# A nanobody against an Xre-like antitoxin domain

The surface that this nanobody covered lay at the target's C-terminal end, where helices mixing charged and hydrophobic side chains ran into a short tail. The target was an antitoxin Xre-like helix-turn-helix domain-containing protein from an unclassified Clostridium.

Target sequence: MKNDPVKQGRVFGEYEKLCGVRQGSAGKISLERQNVAPTQEQMAKGLGVDVRTLQRLKQLQTLSPDLQELISDGTVKYTTALSVWSKLSQEEQSKLIEDLGRDKIKSLTQKATEEYIQLYTNI

Starting nanobody: EVQLVESGGGLVQTGDSLRLSCAASGSSGPMGVSAWFRQAPGKQRELVARVLADGSTDYADFAKVRFTISRDTAKQTVYLQMSSLRPEDTAVYYCAVVIGSTMYWGQGTQVTVSS

Structure prediction before any mutation:
Amino acid sequence: MKNDPVKQGRVFGEYEKLCGVRQGSAGKISLERQNVAPTQEQMAKGLGVDVRTLQRLKQLQTLSPDLQELISDGTVKYTTALSVWSKLSQEEQSKLIEDLGRDKIKSLTQKATEEYIQLYTNI
Amino acid sequence: EVQLVESGGGLVQTGDSLRLSCAASGSSGPMGVSAWFRQAPGKQRELVARVLADGSTDYADFAKVRFTISRDTAKQTVYLQMSSLRPEDTAVYYCAVVIGSTMYWGQGTQVTVSS
């Protein structure tokens, strides 16, 4: 997987489900091998990234599929997505993308993006 | 150049009604998402109501019963009908409208509700 944070995040999400890390508790009895279940540090090492990168990839999976596509193709920087677009629900993200279109979104500064976000913020 | 002109604000008493208008001029583009925000002294600006491009509407909890947003796309105007006004509704009310793909903000209209 090349330098596509959205695809890396999808691989991480599948790995979490298989290993039970997403449940978050080391104390659950259904995870008899909780001492074998990877910590965030162990999972990051297995994926070849640091823990901070792993957390970022995990956050990207909470974004709408539409926004993830714009991050993958470079239209939206992932830092802008995580700091600004994440204030919207996935439905609101998709609606903003539908209303503005790729070219308009690509042209926006972060400050301008924040004004559109304010208009679409969930009540 | 598009300009949004808010009107309809003023000083009223508790229980009164007001209708705010926000008219866009200088543009022939279709109206998209439209909204009213308000900002009371010392508080952050908050969404009051919005109407989406497909015509569906959303309201803040405080507005759901007493306020109605509507629009007239032929006149490029957005309205906020406010009923049963209370002193806590005192604020500057701002409209925001997306026309084409560009968002515009009005300069605000003052609403003051006396007890």

Structures and outcomes here were all computed, with each verdict resting on a predicted interface and none on an experiment. Each step mutated the parent, meaning the best nanobody so far, and was compared with it. Numbering is sequential along each chain, not by an antibody scheme.

## The CDR loops

Step 1 combined A53E in CDR2 with S101I in CDR3. The starting nanobody had no reliable placement on the target, so neither old residue had known contacts. The model suggested that the pair probably impaired binding. The variant was also unplaced, leaving no structural explanation.

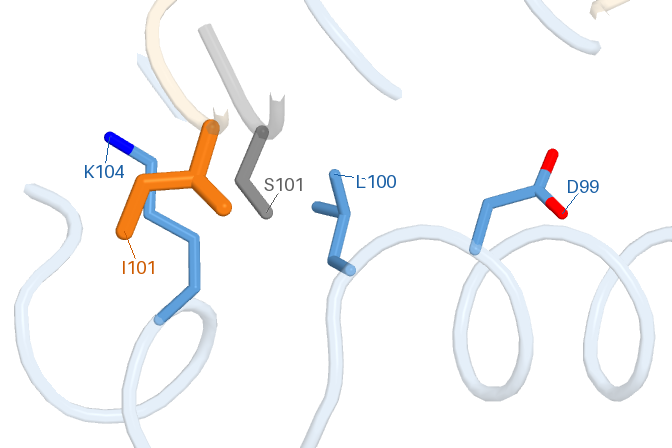
S101I with target D99, L100 and K104; in close-ups the old side chain is gray, the new one orange and the target's residues blue. Here and below, any dashes link polar atoms that lie close in one sampled model; only those that persist from model to model count as bonds in the text.

Step 2 made V33I in CDR1 and D54L in CDR2, again at positions without assignable contacts. The variant showed poorer predicted binding. Both mutations added hydrophobic bulk, but no dependable pose emerged.

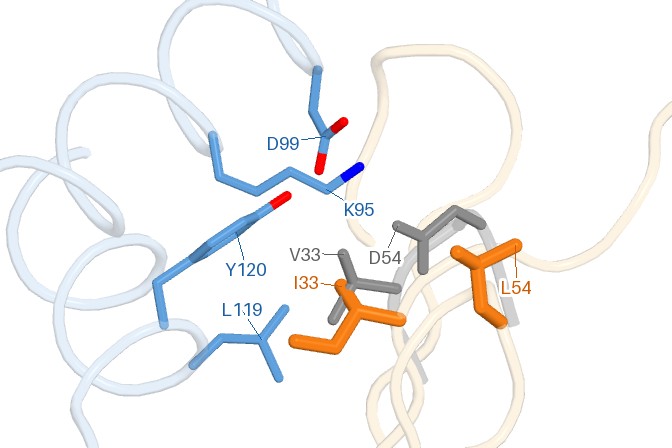
V33I and D54L with target K95, D99, L119 and Y120.

Step 3 tried Y59R in CDR2 and T102S in CDR3, whose original partners were unknown. Predicted binding was impaired. The placement remained uncertain, so neither the added charge nor the missing methyl group could be blamed.

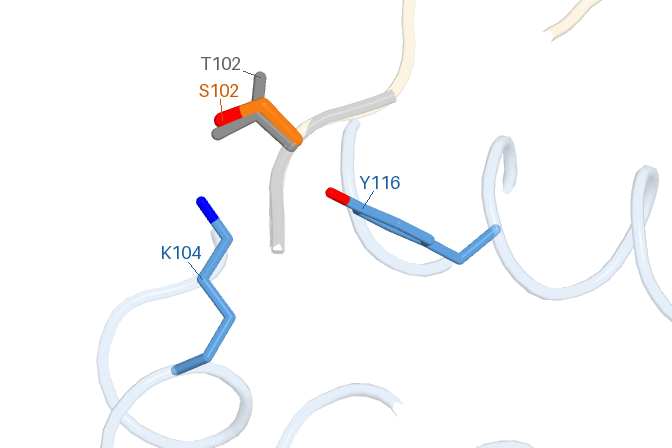
T102S with target K104 and Y116.

Step 4 put R50H and Y59W into CDR2 of the same unplaced parent. By the model's reckoning, this was a weaker binder. The new aromatic rings produced no trustworthy contacts to interpret.

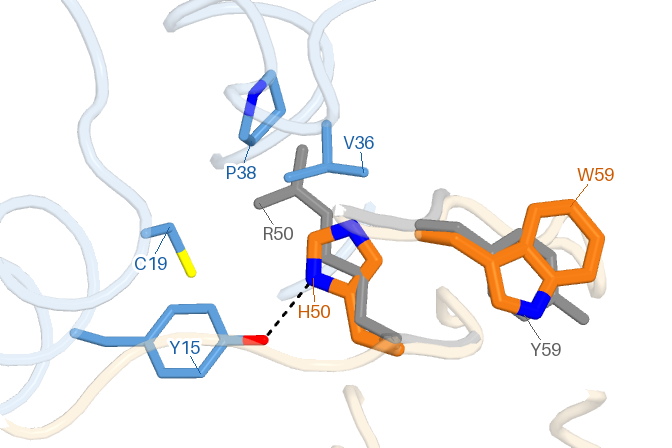
R50H and Y59W with target Y15, C19, V36 and P38, the old binder laid onto the new pose.

Step 5 changed two CDR3 neighbours, G100D and S101A, neither yet with a defined partner. With these, the nanobody was expected to bind more tightly, and it became the parent. A pose now emerged: its A101 rested against the target's L100 and K104 and made a backbone hydrogen bond to the target's Y116. The new aspartate had no consistent contact. Alanine may have suited the nonpolar spot, or replacing glycine may have stiffened the loop.

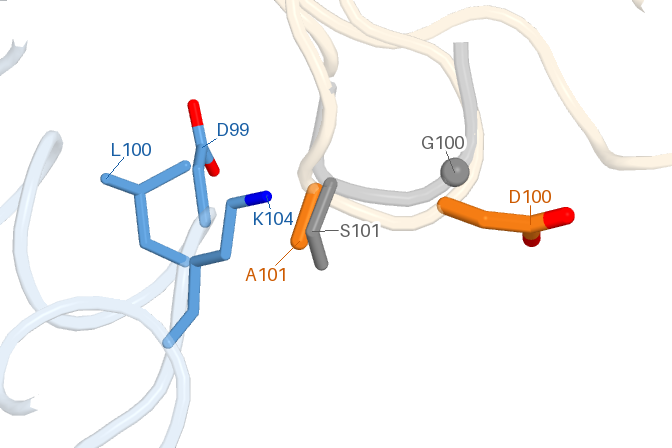
S101A and G100D with target D99, L100 and K104.

## CDR2 and CDR3 along the target's last helix and tail

Step 6 paired R50G with A96L in CDR3. The arginine had hydrogen-bonded to the backbone of the target's L119, Y120 and T121 and lain against Y120, while the alanine grazed L119. In the model, the pair probably impaired binding severely. The pose dissolved, plausibly because glycine could not replace those bonds, although leucine may also have crowded the interface.

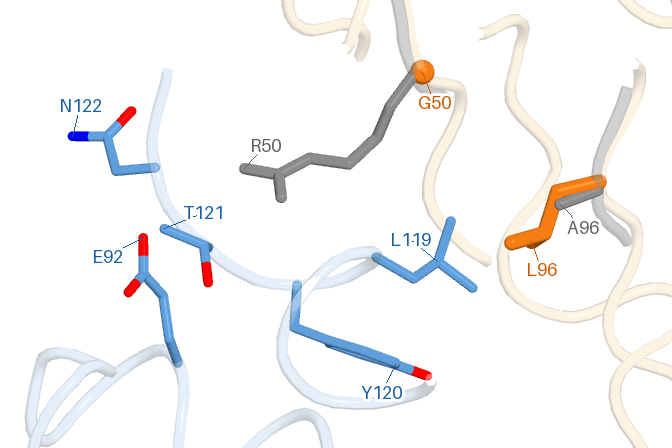
R50G and A96L on the parent's pose, with target L119, Y120 and T121.

Step 7 combined R50N, at the same hydrogen-bonding arginine, with A35Q in CDR1, where alanine had lightly brushed the target's L119. The variant showed much poorer predicted binding and could not be placed reliably. Asparagine can donate hydrogen bonds but was perhaps too short, and glutamine may have lacked room.

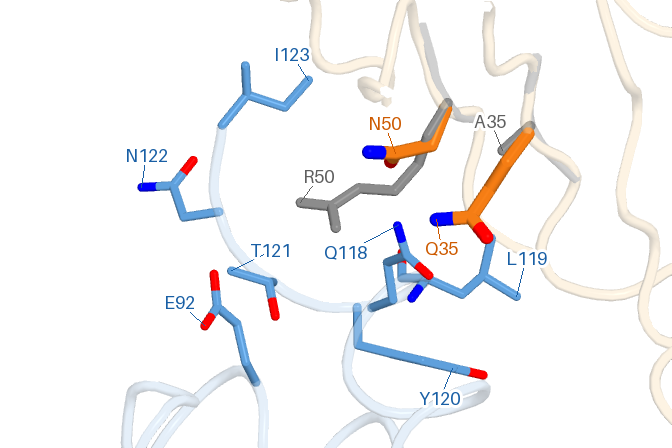
R50N and A35Q on the parent's pose, with target Q118, L119, Y120 and T121.

Step 8 introduced Y59L and, in CDR3, M103L. The tyrosine had skimmed the target's I123; the methionine had nestled against its E115, Y116 and L119, with a backbone hydrogen bond to Y116. Predicted binding was greatly improved, and both mutations were carried forward. The leucines kept the same partners, and the nanobody's framework W105 gained a hydrogen bond to the target's E115. A less flexible side chain at 103 may have fitted better, but the contacts changed too little to explain so large a gain.

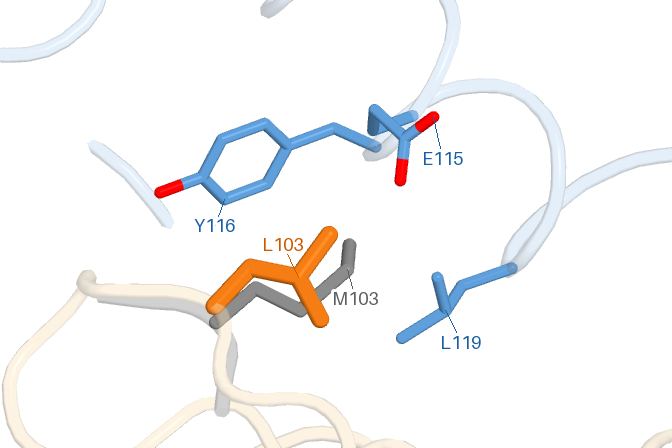
M103L with target E115, Y116 and L119.

Step 9 tried R50L and L103Y. The arginine had bonded to the backbone of the target's L119 and Y120, and the leucine had covered its E115, Y116 and L119. The model rated the variant a far weaker binder and gave it no settled position. Leucine at 50 offered no side-chain hydrogen bonds, and tyrosine may have been too large for 103.

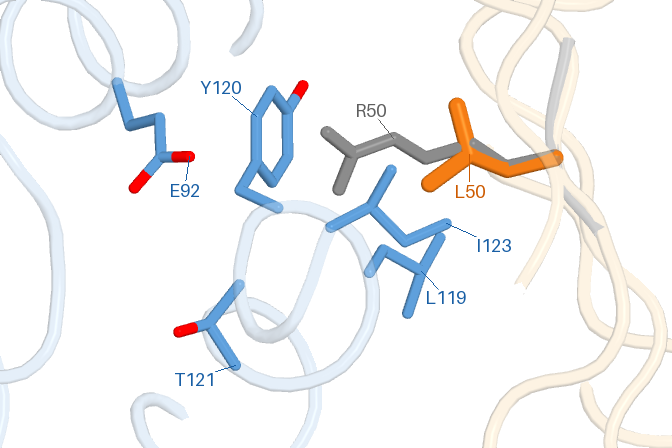
R50L on the parent's pose, with target L119, Y120 and T121.

## CDR1 and the hydrophobic patch

Step 10 combined V33L with R50M. The valine had leaned on the target's L119 and Y120, the same residues whose backbone the arginine held. The nanobody was expected to bind much less tightly, and its pose became unreliable. Methionine preserved much of arginine's length, hinting that the polar tip mattered, though V33L could have contributed.

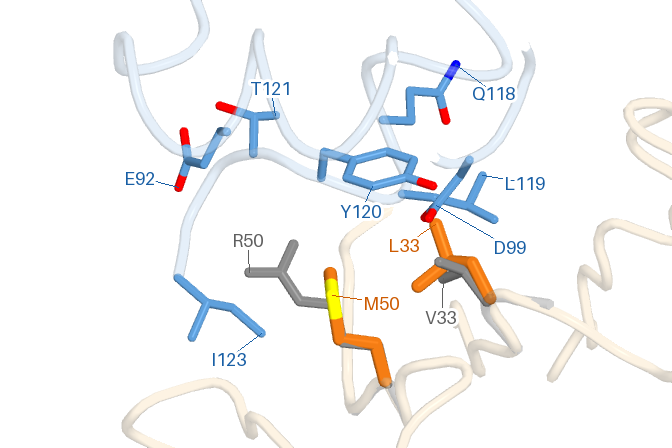
R50M and V33L on the parent's pose, with target D99, L119 and Y120.

Step 11 repeated V33L alongside L103A, replacing the leucine that met the target's E115, Y116 and L119. According to the model, this probably impaired binding greatly. The nanobody's L33 kept the valine's partners and added a backbone hydrogen bond to the target's D99, but its A103 retained only Y116. Salt bridges also appeared from the nanobody's R50 and D54 to the target's E92 and K95, respectively. These additions apparently could not make up for the lost packing.

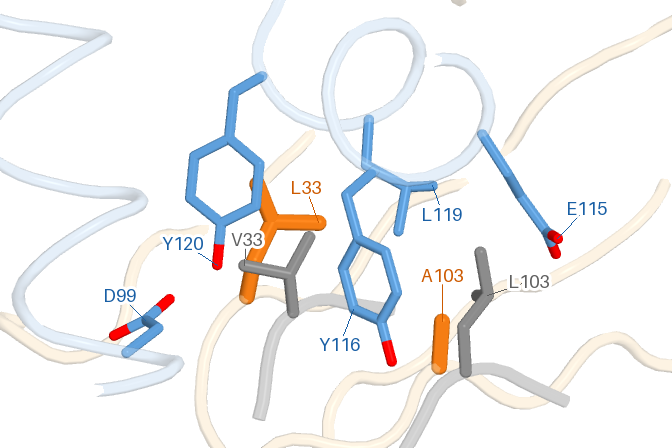
L103A and V33L with target D99, E115, Y116, L119 and Y120.

Step 12 made G32S in CDR1 and V98L in CDR3. The glycine had no regular partner, and the valine had touched the target's Y116. The variant showed better predicted binding and became the parent. The longer leucine reached the target's L100 as well as Y116, the serine made no lasting contact, and the nanobody's V33 lost the target's Y120. Either extra burial or a steadier CDR1 might have been responsible.

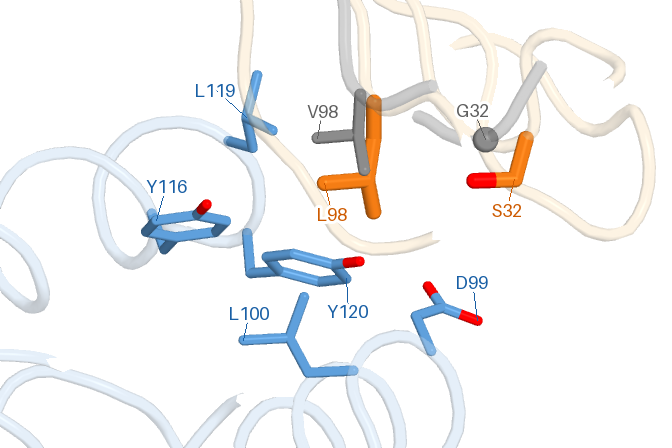
V98L and G32S with target D99, L100, Y116 and Y120.

Step 13 paired the reversion L98V with A53G. The leucine had spanned the target's L100 and Y116, and the alanine had just reached its D99. Predicted binding was essentially unchanged, so the parent stayed. Valine kept only Y116, and glycine had no stable contact. However, the nanobody's S32, V33 and A96 picked up the target's D99, Y120 and L119, respectively, perhaps compensating.

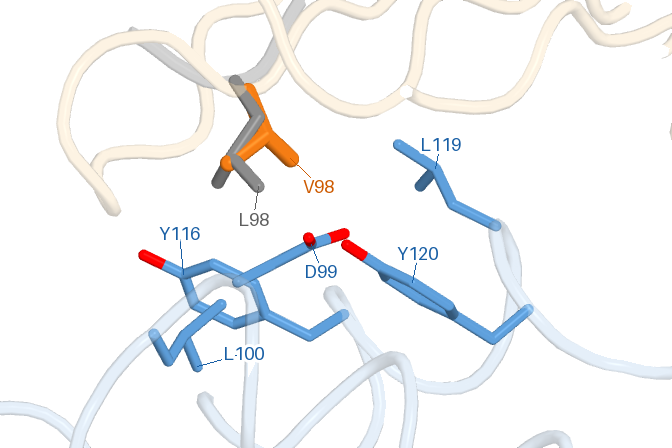
L98V with target D99, L100, Y116, L119 and Y120.

Step 14 again shortened that leucine with L98V, now with S56T at a CDR2 position lacking any persistent contact. The model judged it about as good a binder as the parent, which was retained. The threonine found no partner, the valine lost the target's L100, and the same contacts appeared elsewhere. Together, these reversions suggested that leucine at 98 was dispensable and that G32S may have mattered in step 12.

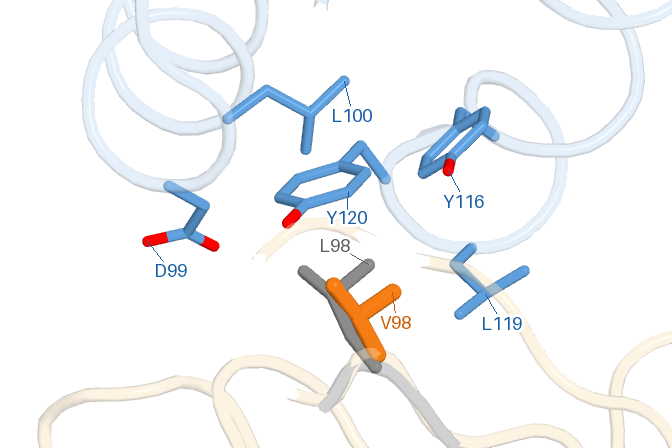
L98V with target L100 and Y116, alongside D99, L119 and Y120.

## The tail and the helices beside it

Step 15 combined R50N with L103F. In this parent, the arginine bonded to the backbone of the target's L119 and T121 and lay along Y120, while the leucine still met E115, Y116 and L119. The nanobody was expected to bind far less tightly. No credible pose remained, consistent with too little reach at 50, too much bulk at 103, or both.

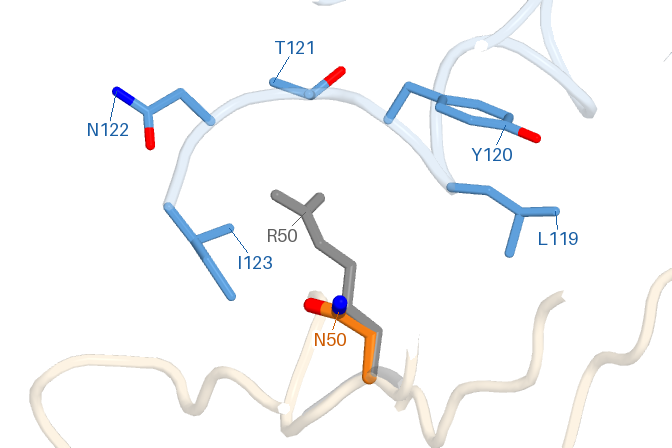
R50N on the parent's pose, with target L119, Y120 and T121.

Step 16 tried A53G with L59Y, replacing residues that had only grazed the target's D99 and I123, respectively. In the prediction, the pair probably impaired binding. Glycine lost its contact, tyrosine still brushed I123, and the nanobody's V33 regained the target's Y120. Since A53G had been tolerated in step 13, suspicion fell on tyrosine at 59, though the contacts did not show why.

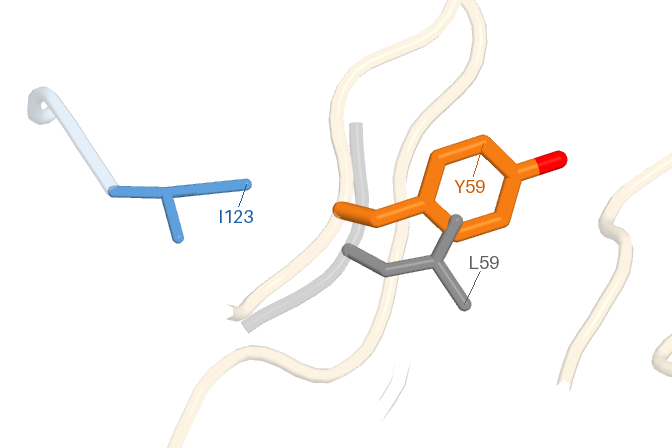
L59Y with target I123.

Step 17 made R50Y and D58V in CDR2. The arginine had gripped the target's backbone at L119 and T121, and the aspartate had rested against its I123. The variant showed far poorer predicted binding, with no dependable placement. Valine might have suited an isoleucine neighbour, but a rigid tyrosine presumably could not reproduce arginine's bonds.

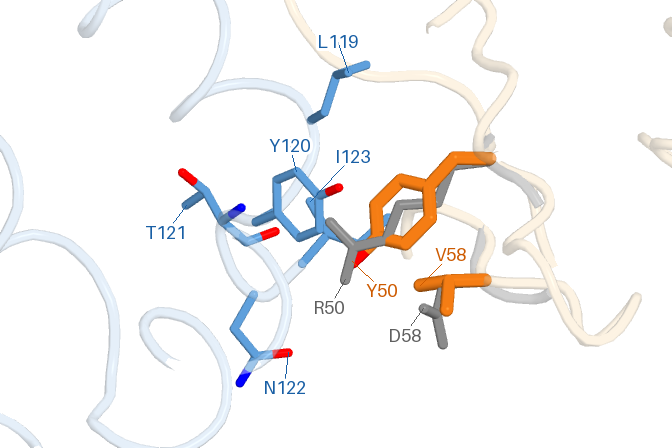
R50Y and D58V on the parent's pose, with target L119, Y120, T121 and I123.

Step 18 enlarged two CDR3 residues through L98W and A101L. The leucine had contacted the target's L100 and Y116; the alanine had sat against its L100 and K104, with a backbone bond to Y116. Predicted binding was severely impaired. The nanobody moved to another surface, the tryptophan meeting the target's V11, F12, Y15 and L47, and the new leucine its V49. The original site probably could not accommodate the combined bulk.

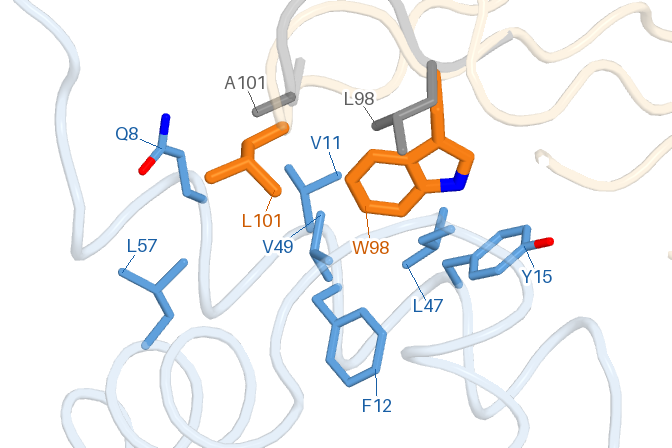
L98W and A101L with target V11, F12, Y15, L47 and V49, the old binder laid onto the new pose.

Step 19 joined R50M to A101E, altering both the arginine that held the target's backbone and the alanine beside its L100 and K104. By the model's reckoning, this was a much weaker binder, and it had no reliable pose. Methionine lacked arginine's hydrogen-bond donors, while glutamate, despite the nearby lysine, may have been too large and polar.

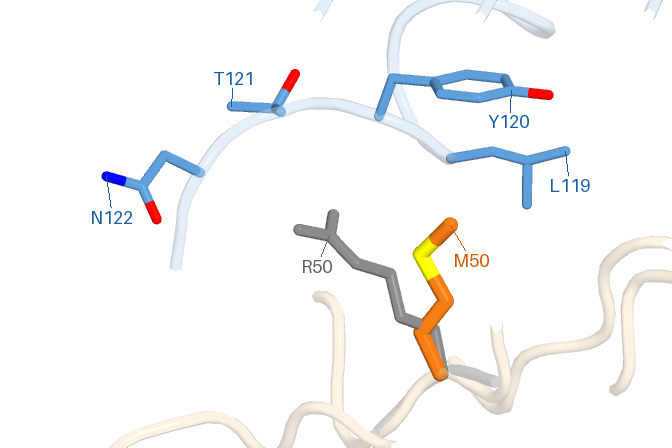
R50M on the parent's pose, with target L119, Y120 and T121.

## The whole interface

The best design came from step 12 and carried G32S, Y59L, V98L, G100D, S101A and M103L. Its predicted binding was far better than the start's, with moderate confidence in the interface.

Final nanobody: EVQLVESGGGLVQTGDSLRLSCAASGSSGPMSVSAWFRQAPGKQRELVARVLADGSTDLADFAKVRFTISRDTAKQTVYLQMSSLRPEDTAVYYCAVLIDATLYWGQGTQVTVSS

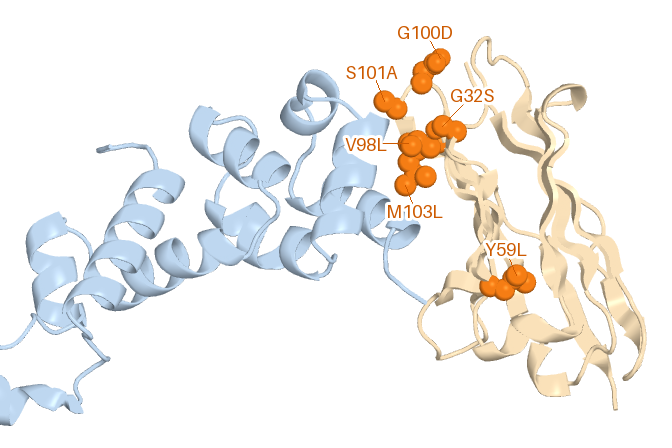
The final complex, with the target pale blue, the binder pale orange and side chains that differ from the start as orange spheres.

Every step changed two residues, so the preferences remained inferences. The predictions favored a binder that covered the target's Y116 and L119 with moderately sized hydrophobic side chains: leucine at 103, leucine or valine at 98, and valine at 33. They favored a small alanine at 101, against the target's L100 and K104, and a long hydrogen-bond donor, arginine, at 50 to hold the backbone where the helix ended. Leucine seemed preferable to tyrosine at 59.

Around that core, the nanobody's T102 and W105 hydrogen-bonded to the target's K104 and E115, respectively. Its F37 lay against the target's Q118 and L119, and its L47 and D58 against the target's I123.

The changes to avoid, on these predictions, were replacing the nanobody's R50, putting alanine or an aromatic ring at 103, and adding bulk at 101 or tryptophan at 98.